Side-chain replacements in a minibinder against 8-oxo-dGTP diphosphatase

The target is an 8-oxo-dGTP diphosphatase from Alphaproteobacteria, a type of enzyme that hydrolyses oxidized guanine nucleotides before they can enter DNA. The binding site is a largely nonpolar stretch of beta strands, bordered by the amino terminus, loops and helices that bear charged side chains.

Target sequence: MSGKVLLVVAAAIFNEDGDILLAQRPEGKSMAGLWEFPGGKLEAGERPEEALCRELKEELQISVDPAAIRPITFASFGYPDFHLLMPLYEVRDWQGELAGLEGQEIAWVKPAELGRYEAPPADIPLFDELALRY

The binder has 85 residues and three helices. Starting sequence: HELARYLGFLAAEAEYQVNRLTNYLKFVIDLWYKDYVEENGGIASDELYEEFMKEAEEDIVVDLLKSMIPYFEEVYDKAMELLNQ

Folding the sequences together gives this model.
């Protein structure tokens, strides 16, 4: 396969009030200061659900049952050198005390207010979609 | 009335996601096959496409896209079932 598709898994984590968790990219990283859904790339041999659970544990200190994860939408976004595919999974239950472990700020955001946060180009359509849906 | 409107919206959203996933899968296949043809002499054929598809169907991206469709089809089917009650 010579065409490049980059697969990144992401979570829309909802609390009891229906707010959605965003994480701010820390200083010293590309796109520092932008707000995004938590998640990341797959490691070798991982299934998408495994990758998401690993990223949520590493980034947020929470454990999520991979059998309870299901997609709610996805982003497909064309960059000059590759195409991003980003499935977005719903997460409403977890174990552990959620906390930003990698220096990122976190925020619980009402769906209708997602558009007030600066986001990477790929996340913007997802913010818009969730604000309309929820 | 509000429940029926919600179920109709849910069904429409699920159908939209199925269509988007189906179209994106086709886009990826077409993109990869175009490159595959160029790497194999530049002349497309049914035989070359069959060879390409055997490899493509094992790819994690293709597997993921195919696996997401049933979730939305189930949402659509259930919403439509409830609308008909």
């Amino acid at each position: 396969m010579s065409g490049k598709v980059l697969l990144v898994v992401a979570a829309a984590i909802f609390n009891e009030d229906g707010d959605i968790l965003l994480a701010q990219r820390p200083e010293g990283k590309s796109m520092a200061g932008l707000w995004e859904f938590p998640g990341g790339k797959l490691e070798a041999g991982e299934r998408p659900e495994e990758a998401l659970c690993r990223e949520l544990k590493e980034e947020l200190q929470i454990s999520v049952d991979p059998a309870a994860i299901r997609p709610i939408t996805f982003a497909s976004f064309g960059y000059p050198d590759f195409h991003l595919l980003m499935p977005l999974y719903e997460v409403r239950d977890w174990q552990g005390e959620l906390a930003g472990l990698e220096g990122q700020e976190i925020a619980w955001v009402k769906p209708a207010e997602l558009g007030r946060y600066e986001a990477p180009p790929a996340d913007i359509p997802l913010f818009d979609e969730l604000a309309l849906r929820y | 009335h509000e429940l029926a409107r919600y179920l109709g919206f849910l069904a429409a959203e699920a159908e939209y996601q199925v269509n988007r996933l189906t179209n994106y899968l086709k886009f990826v296949i077409d993109l990869w096959y175009k490159d595959y043809v160029e790497e194999n002499g530049g002349i497309a054929s049914d035989e070359l496409y069959e060879e390409f598809m055997k490899e493509a169907e094992e790819d994690i991206v293709v597997d993921l896209l195919k696996s997401m469709i049933p979730y939305f089809e189930e949402v659509y089917d259930k919403a439509m079932e409830l609308l008909n009650q």

Every structure and outcome here comes from computation, and nothing has been measured. All replacements are in the binder. Each mutant is made from, and compared with, the best design so far, called the current lead, which is initially the starting sequence.

1. The E13I, F27N, E55D mutant is predicted to bind less well than the current lead. Binder Glu13 sits near the like-charged target Glu129, and isoleucine removes that pairing while leaning on target Arg133. However, Asn27 gives up the phenylalanine's contact with target His83, and the shorter Asp55 no longer reaches target Met1. These losses may outweigh the relief of charge, and the replacements are dropped.

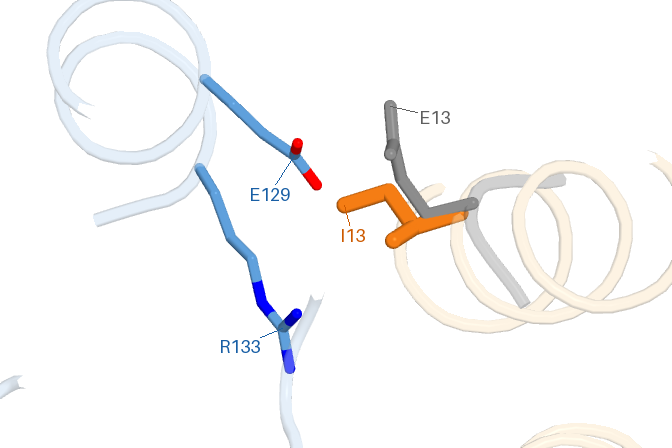
E13I beside target Glu129 and Arg133, with the old side chain in gray, the new one in orange and target residues in blue. Dashes in these pictures mark polar contacts in a single prediction; some don't hold up in repeat predictions, and the text doesn't count them.

2. Engineered into the current lead, Y24K and F72R greatly loosen predicted binding. In the lead, binder Tyr24 in helix 1 lies across target Phe74, Ser76 and Leu85, while binder Phe72 in helix 3 covers target Pro71 and Ile72. The mutant cannot be placed reliably, so its contacts are unknown. Flexible, charged chains are plausibly poor substitutes for rings on such nonpolar ground.

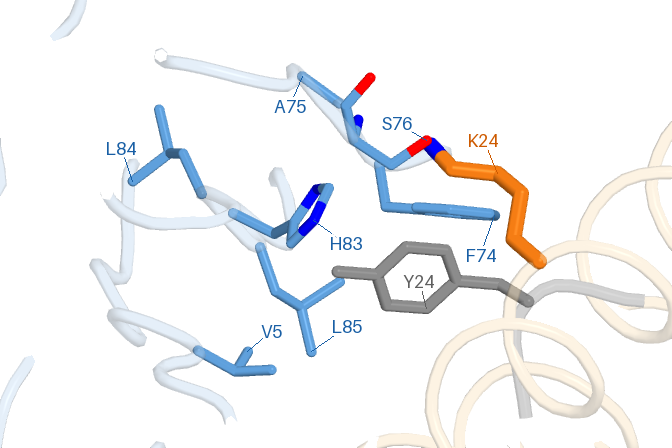
Y24K, laid onto the earlier design's pose, near target Phe74, Ser76 and Leu85.

3. Swapping in F27M, L31R and A56P severely impairs modelled binding. Binder Phe27 and Leu31 normally rest against target His83 and Gly3, whereas binder Ala56 makes no lasting contact. No dependable binding arrangement emerges. Proline lacks the backbone NH that a helix needs and could distort helix 2, but the lost ring or added charge could also be responsible.

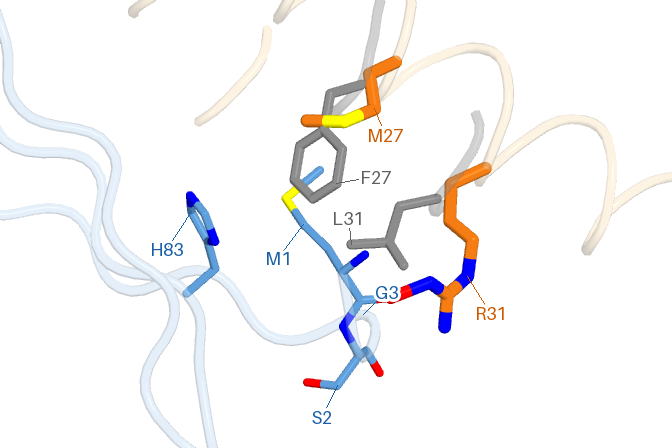
L31R and F27M with target Met1, Ser2, Gly3 and His83.

4. With Q17N and W32F, affinity is expected to decrease. Binder Gln17 hydrogen bonds to target Thr73 and Glu129; asparagine, one methylene shorter, only grazes them. Phe32 still touches target Val5 but lacks the indole NH with which tryptophan can bond to the backbone of target Gly3. Binder Tyr24 also slips off target Phe74. The cost cannot be assigned to one replacement, and the lead is kept.

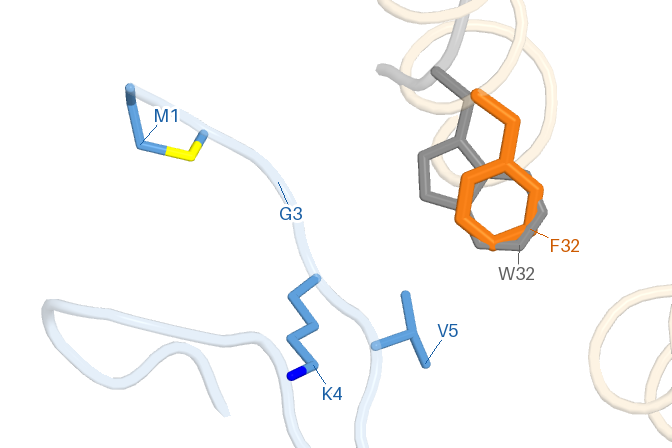
W32F beside target Met1, Gly3, Lys4 and Val5.

5. Judged against the current lead, the E13R, D63G, L64F mutant has a looser predicted hold. Arg13 turns a like-charge pairing into a salt bridge with target Glu129, but Gly63 forfeits the aspartate's bridge to target Arg47. Phe64 keeps the leucine's contacts with target Leu7, Pro48 and Pro87 and adds Tyr89. Meanwhile, binder Arg20, Tyr24 and Met68 lose their links to target Thr73, Phe74 and Pro87, respectively, suggesting that the binder sits less snugly.

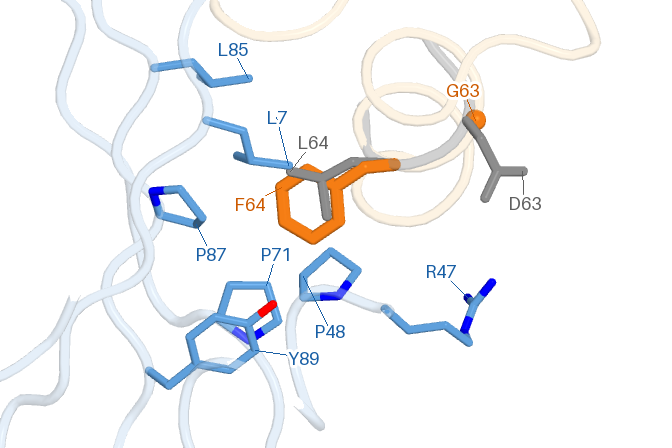
L64F and D63G among target Leu7, Arg47, Pro48, Pro87 and Tyr89.

6. Computed engagement of the target wanes sharply with F27I and E55D. As in mutant 1, these binder positions lose touch with target His83 and Met1. Binder Trp32 now also leaves target Gly3 and Val5, so much of the grip near the target's amino terminus is gone. Branched isoleucine may lack the reach of a phenyl ring, although E55D accompanies both Phe27 replacements and could share the blame.

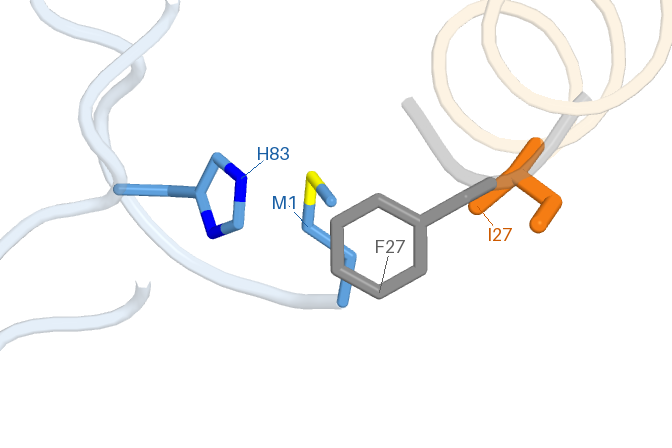
F27I with target Met1 and His83.

7. What Q17R and F72I do to predicted binding is reduce it drastically. Arginine could in principle pair with target Glu129, but it is much longer than the glutamine that bonds there and to target Thr73. Isoleucine stays nonpolar but offers no flat face to target Pro71 and Ile72. The modelled placement is too uncertain to test either explanation.

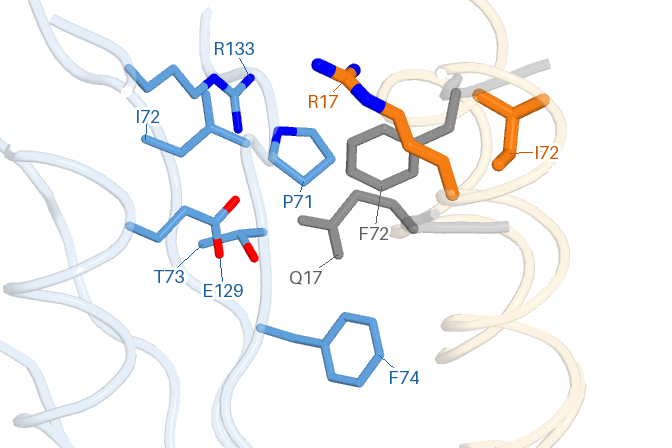
Q17R and F72I near target Pro71, Ile72, Thr73 and Glu129.

8. Built into the current lead, Y24L and L64F weaken computed binding considerably. Leu24 only skims target Phe74, Ser76 and Leu85, which tyrosine covers well, and Phe64 finds no new partner. As in mutant 5, binder Arg20 loses its bond to target Thr73 and binder Met68 leaves target Pro87; binder Gln17 also fits less closely against target Thr73. The recurring losses suggest that a ring at position 64 props the surfaces apart.

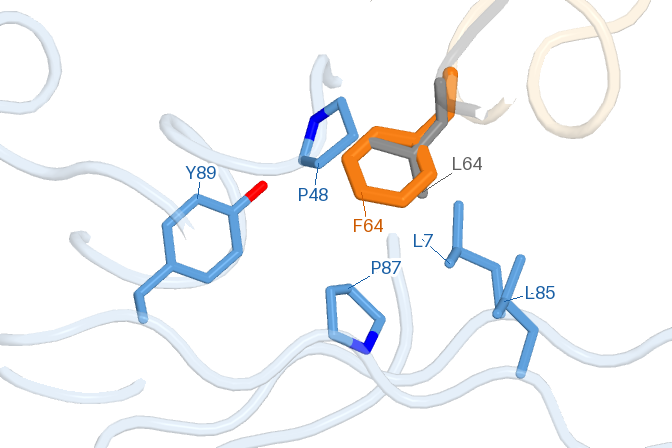
L64F among target Leu7, Pro48, Leu85 and Pro87.

9. Introducing R20L, W32Y and I60E badly impairs predicted binding, and the mutant finds no convincing position on the target. In the lead, binder Arg20 lies against target Phe74 and hydrogen bonds to its backbone and to Thr73, bonds that a leucine side chain cannot form. Glu60 puts a charge where isoleucine meets target Leu7, and Tyr32 alters the ring beside target Gly3 and Val5. Any of these may contribute.

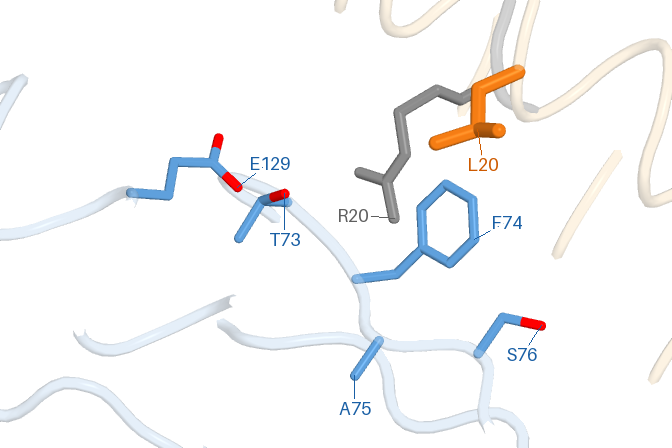
R20L beside target Thr73, Phe74 and Ser76.

10. Given M68Q and Y71F, affinity will probably fall steeply. Phe71 retains the tyrosine's contacts with target Arg70 and Pro71. Gln68 still touches target Pro71 and gains a hydrogen bond to Tyr89, but loses the methionine's contact with Pro87. An amide may be costly to bury between prolines, though the contacts alone hardly explain so large a drop.

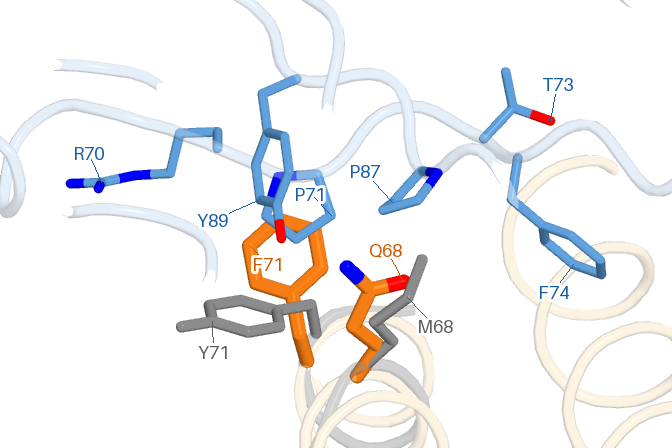
M68Q and Y71F with target Arg70, Pro71, Pro87 and Tyr89.

11. The predicted hold of the W32Q, L64V mutant is neither firmer nor looser, so the current lead stays. Gln32 abandons target Gly3 and Val5. Val64 keeps target Leu7 and Pro48 but falls short of Pro87, while binder Ile60 picks up target Leu42. The tryptophan's contacts thus appear dispensable in this combination, and position 64 seems to tolerate shrinking better than enlargement.

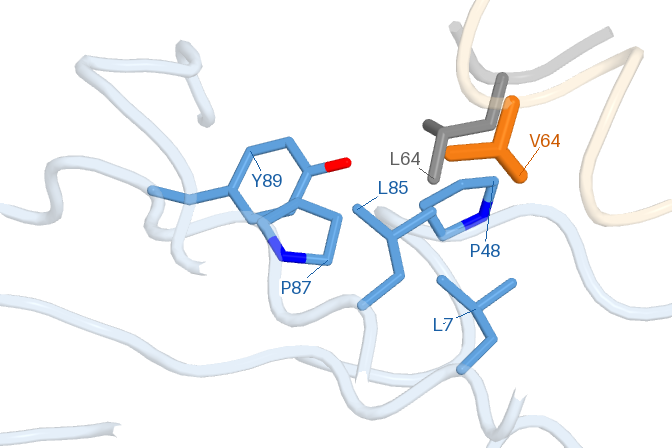
L64V among target Leu7, Pro48 and Pro87.

12. With L21H, D35N and F72L, modelled engagement fades dramatically, leaving no trustworthy complex to inspect. His21 brings polarity to the leucine's spot against target Phe74, Asn35 removes a charge beside target Ser2 and Gly3, and Leu72 removes the ring over target Pro71 and Ile72. All three mutants lacking binder Phe72 fare very poorly, which hints that the ring matters, though none changes it alone.

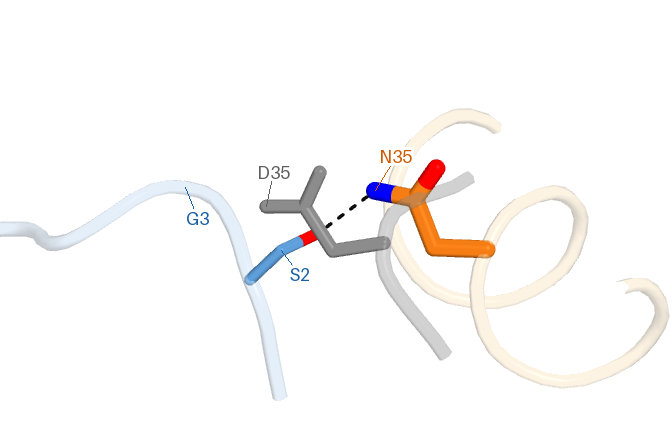
D35N beside target Ser2 and Gly3.

13. The predicted effect of R20L, W32V and E55L is a large reduction in binding. Again the binder's placement is unresolved. Val32 and Leu55 reshape the surface facing target Met1, Gly3 and Val5. Since mutant 11 manages without Trp32, suspicion falls more on R20L, shared with mutant 9, which strips out the side chain that bonds to target Thr73 and Phe74.

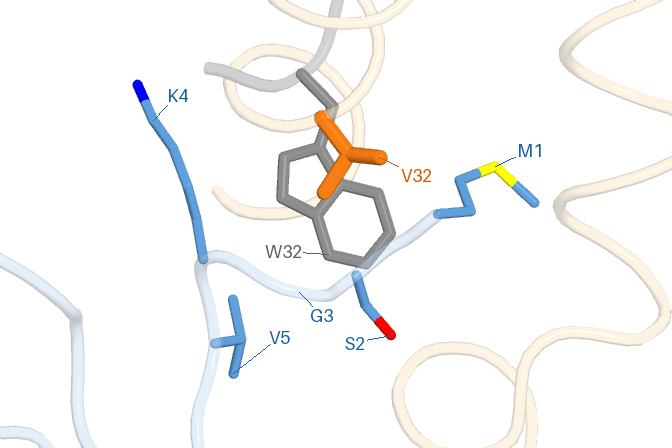
W32V near target Met1, Gly3 and Val5.

14. Engineered into the current lead, E39F and Y71N markedly loosen predicted binding, and no reliable arrangement is found. Binder Glu39 has no persistent target partner, whereas binder Tyr71 leans on target Arg70 and Pro71. Small, polar asparagine probably cannot supply that broad surface, though a new phenylalanine at the end of helix 1 could also disturb the binder.

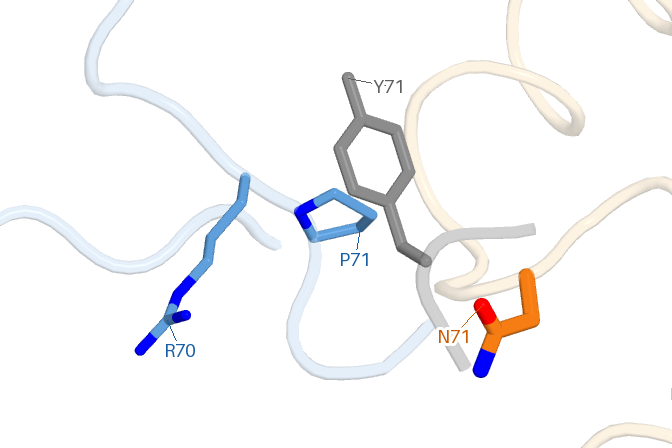
Y71N, laid onto the earlier design's pose, beside target Arg70 and Pro71.

15. Swapping in A12S and M68W boosts predicted binding, and this mutant becomes the current lead. Binder position 12 stays clear of the target. Trp68 keeps the methionine's contacts with target Pro71 and Pro87 and extends to Thr73 and Tyr89. Binder Ile60 gains target Leu42 and Pro48, while binder Trp32 fits less closely against target Gly3. A broad indole filling spare room is the likeliest explanation, consistent with the poor showing of glutamine here, but a contribution from Ser12 cannot be excluded.

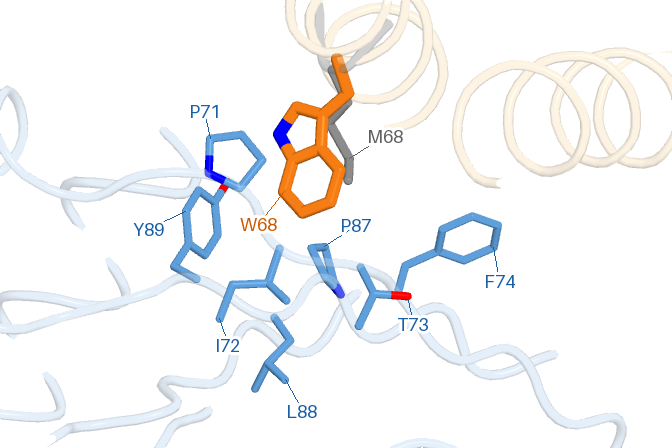
M68W among target Pro71, Thr73, Pro87 and Tyr89.

16. With Y16R and Q17N, affinity is expected to stay put, and neither is adopted. Binder Tyr16 only brushes target Glu129, whereas arginine forms a salt bridge with it. Asn17 gives up the bond to target Glu129 but bonds to Thr73 and the backbone of Ile72. The pair seems to redistribute the polar work, so asparagine can serve here despite its weak contacts in mutant 4.

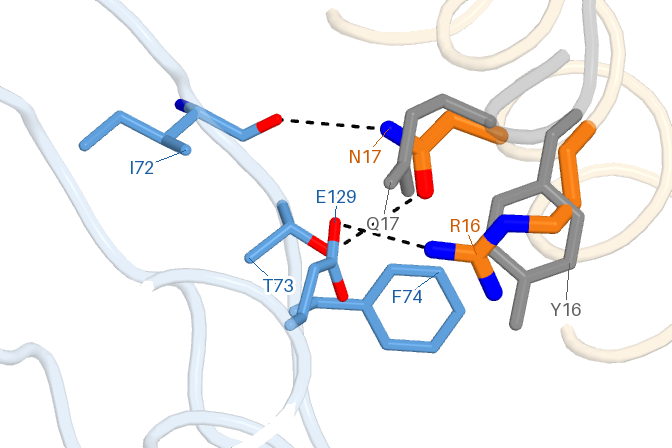
Q17N and Y16R near target Ile72, Thr73 and Glu129.

17. Against the current lead, the R20I, Y24W, F27T mutant has a far looser computed hold. Ile20 still touches target Phe74 but loses the arginine's hydrogen bonds. Trp24 bonds to target Ser76 and trades Leu85 for His83, while Thr27 lets go of target His83. Nonpolar contact alone again seems insufficient at position 20, although the other replacements may add to the loss.

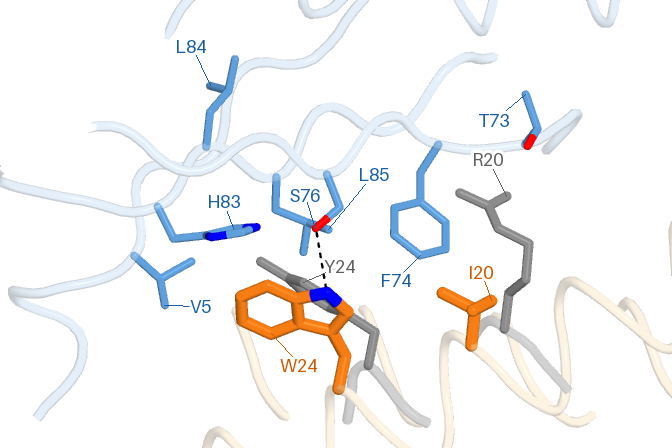
Y24W and R20I with target Thr73, Phe74, Ser76, His83 and Leu85.

18. Predicted engagement persists essentially unchanged with F9W and D35N, and the lead is retained. In the loop before helix 1, Trp9 rests on target Arg133 as phenylalanine does. Asn35 loses the aspartate's hydrogen bonds to target Ser2 and the Gly3 backbone. Such bonds at the rim may be worth little because water can replace them, which suggests that D35N is not the main trouble in mutant 12.

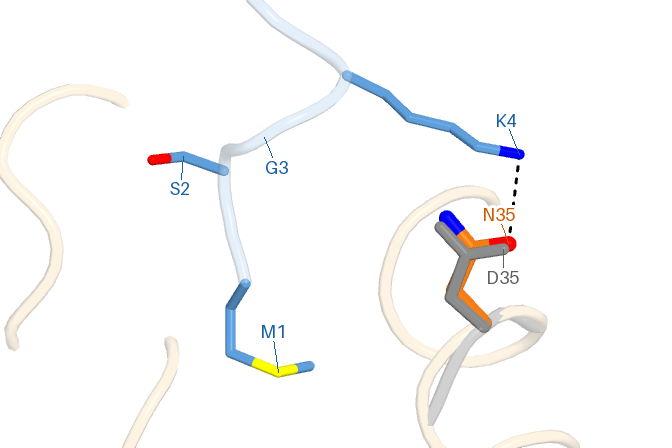
D35N near target Met1, Ser2, Gly3 and Lys4.

19. What L10T, W32F and L83E do to predicted binding is improve it, and the mutant becomes the current lead. Binder positions 10 and 83 have no lasting target contact before or after. Phe32 loses the bond to target Gly3 but keeps Met1 and Val5 and adds Ser2. Elsewhere, binder Phe9 reaches target Ile72, the backbone of binder Gly8 bonds to target Arg133, and binder Glu13 escapes target Glu129, though binder Arg5 nears the like-charged target Arg133. Because W32F also appears in the weaker mutant 4, the gain may owe more to a resettling of the binder's first loop, but no single replacement can be credited.

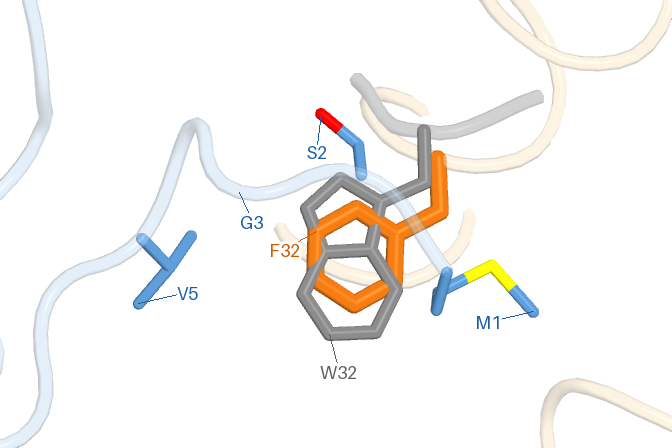
W32F beside target Met1, Ser2, Gly3 and Val5.

Mutant 19 is the best design overall, carrying L10T, A12S, W32F, M68W and L83E. Its interface is modelled with confidence, and it is predicted to bind far better than the starting design.

Final sequence: HELARYLGFTASEAEYQVNRLTNYLKFVIDLFYKDYVEENGGIASDELYEEFMKEAEEDIVVDLLKSWIPYFEEVYDKAMELENQ

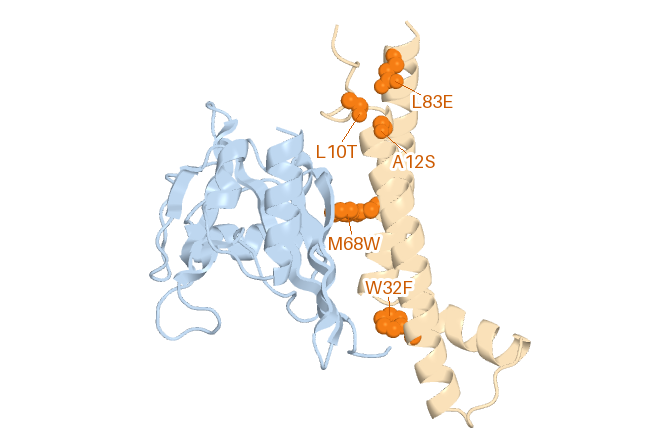
The final complex, with the target in pale blue, the binder in pale orange and side chains that differ from the start as orange spheres.

For this target, the predictions favor broad nonpolar coverage of the strands, secured by hydrogen bonds along their edge, though each preference is inferred from combined replacements. On binder helix 3, they favor tryptophan at 68 over target Pro71, Pro87 and Tyr89, with Tyr71 and Phe72 around target Pro71. Aliphatic residues at 60 and 64 suit target Leu7 and Pro48, and Asp63 pairs with target Arg47. On helix 1, they favor Arg20 and an amide at 17 along target Thr73 and Phe74, with Leu21 and Tyr24 covering target Phe74 and Phe27 meeting target His83.

Binder positions 9, 16, 32 and 35 appear more forgiving, and residues that never touch the target may still matter. The predictions argue against phenylalanine at 64, aliphatic substitutes for Arg20, and smaller or charged side chains in place of the central aromatic rings. An added salt bridge or hydrogen bond is not predicted to make up for disturbing that core.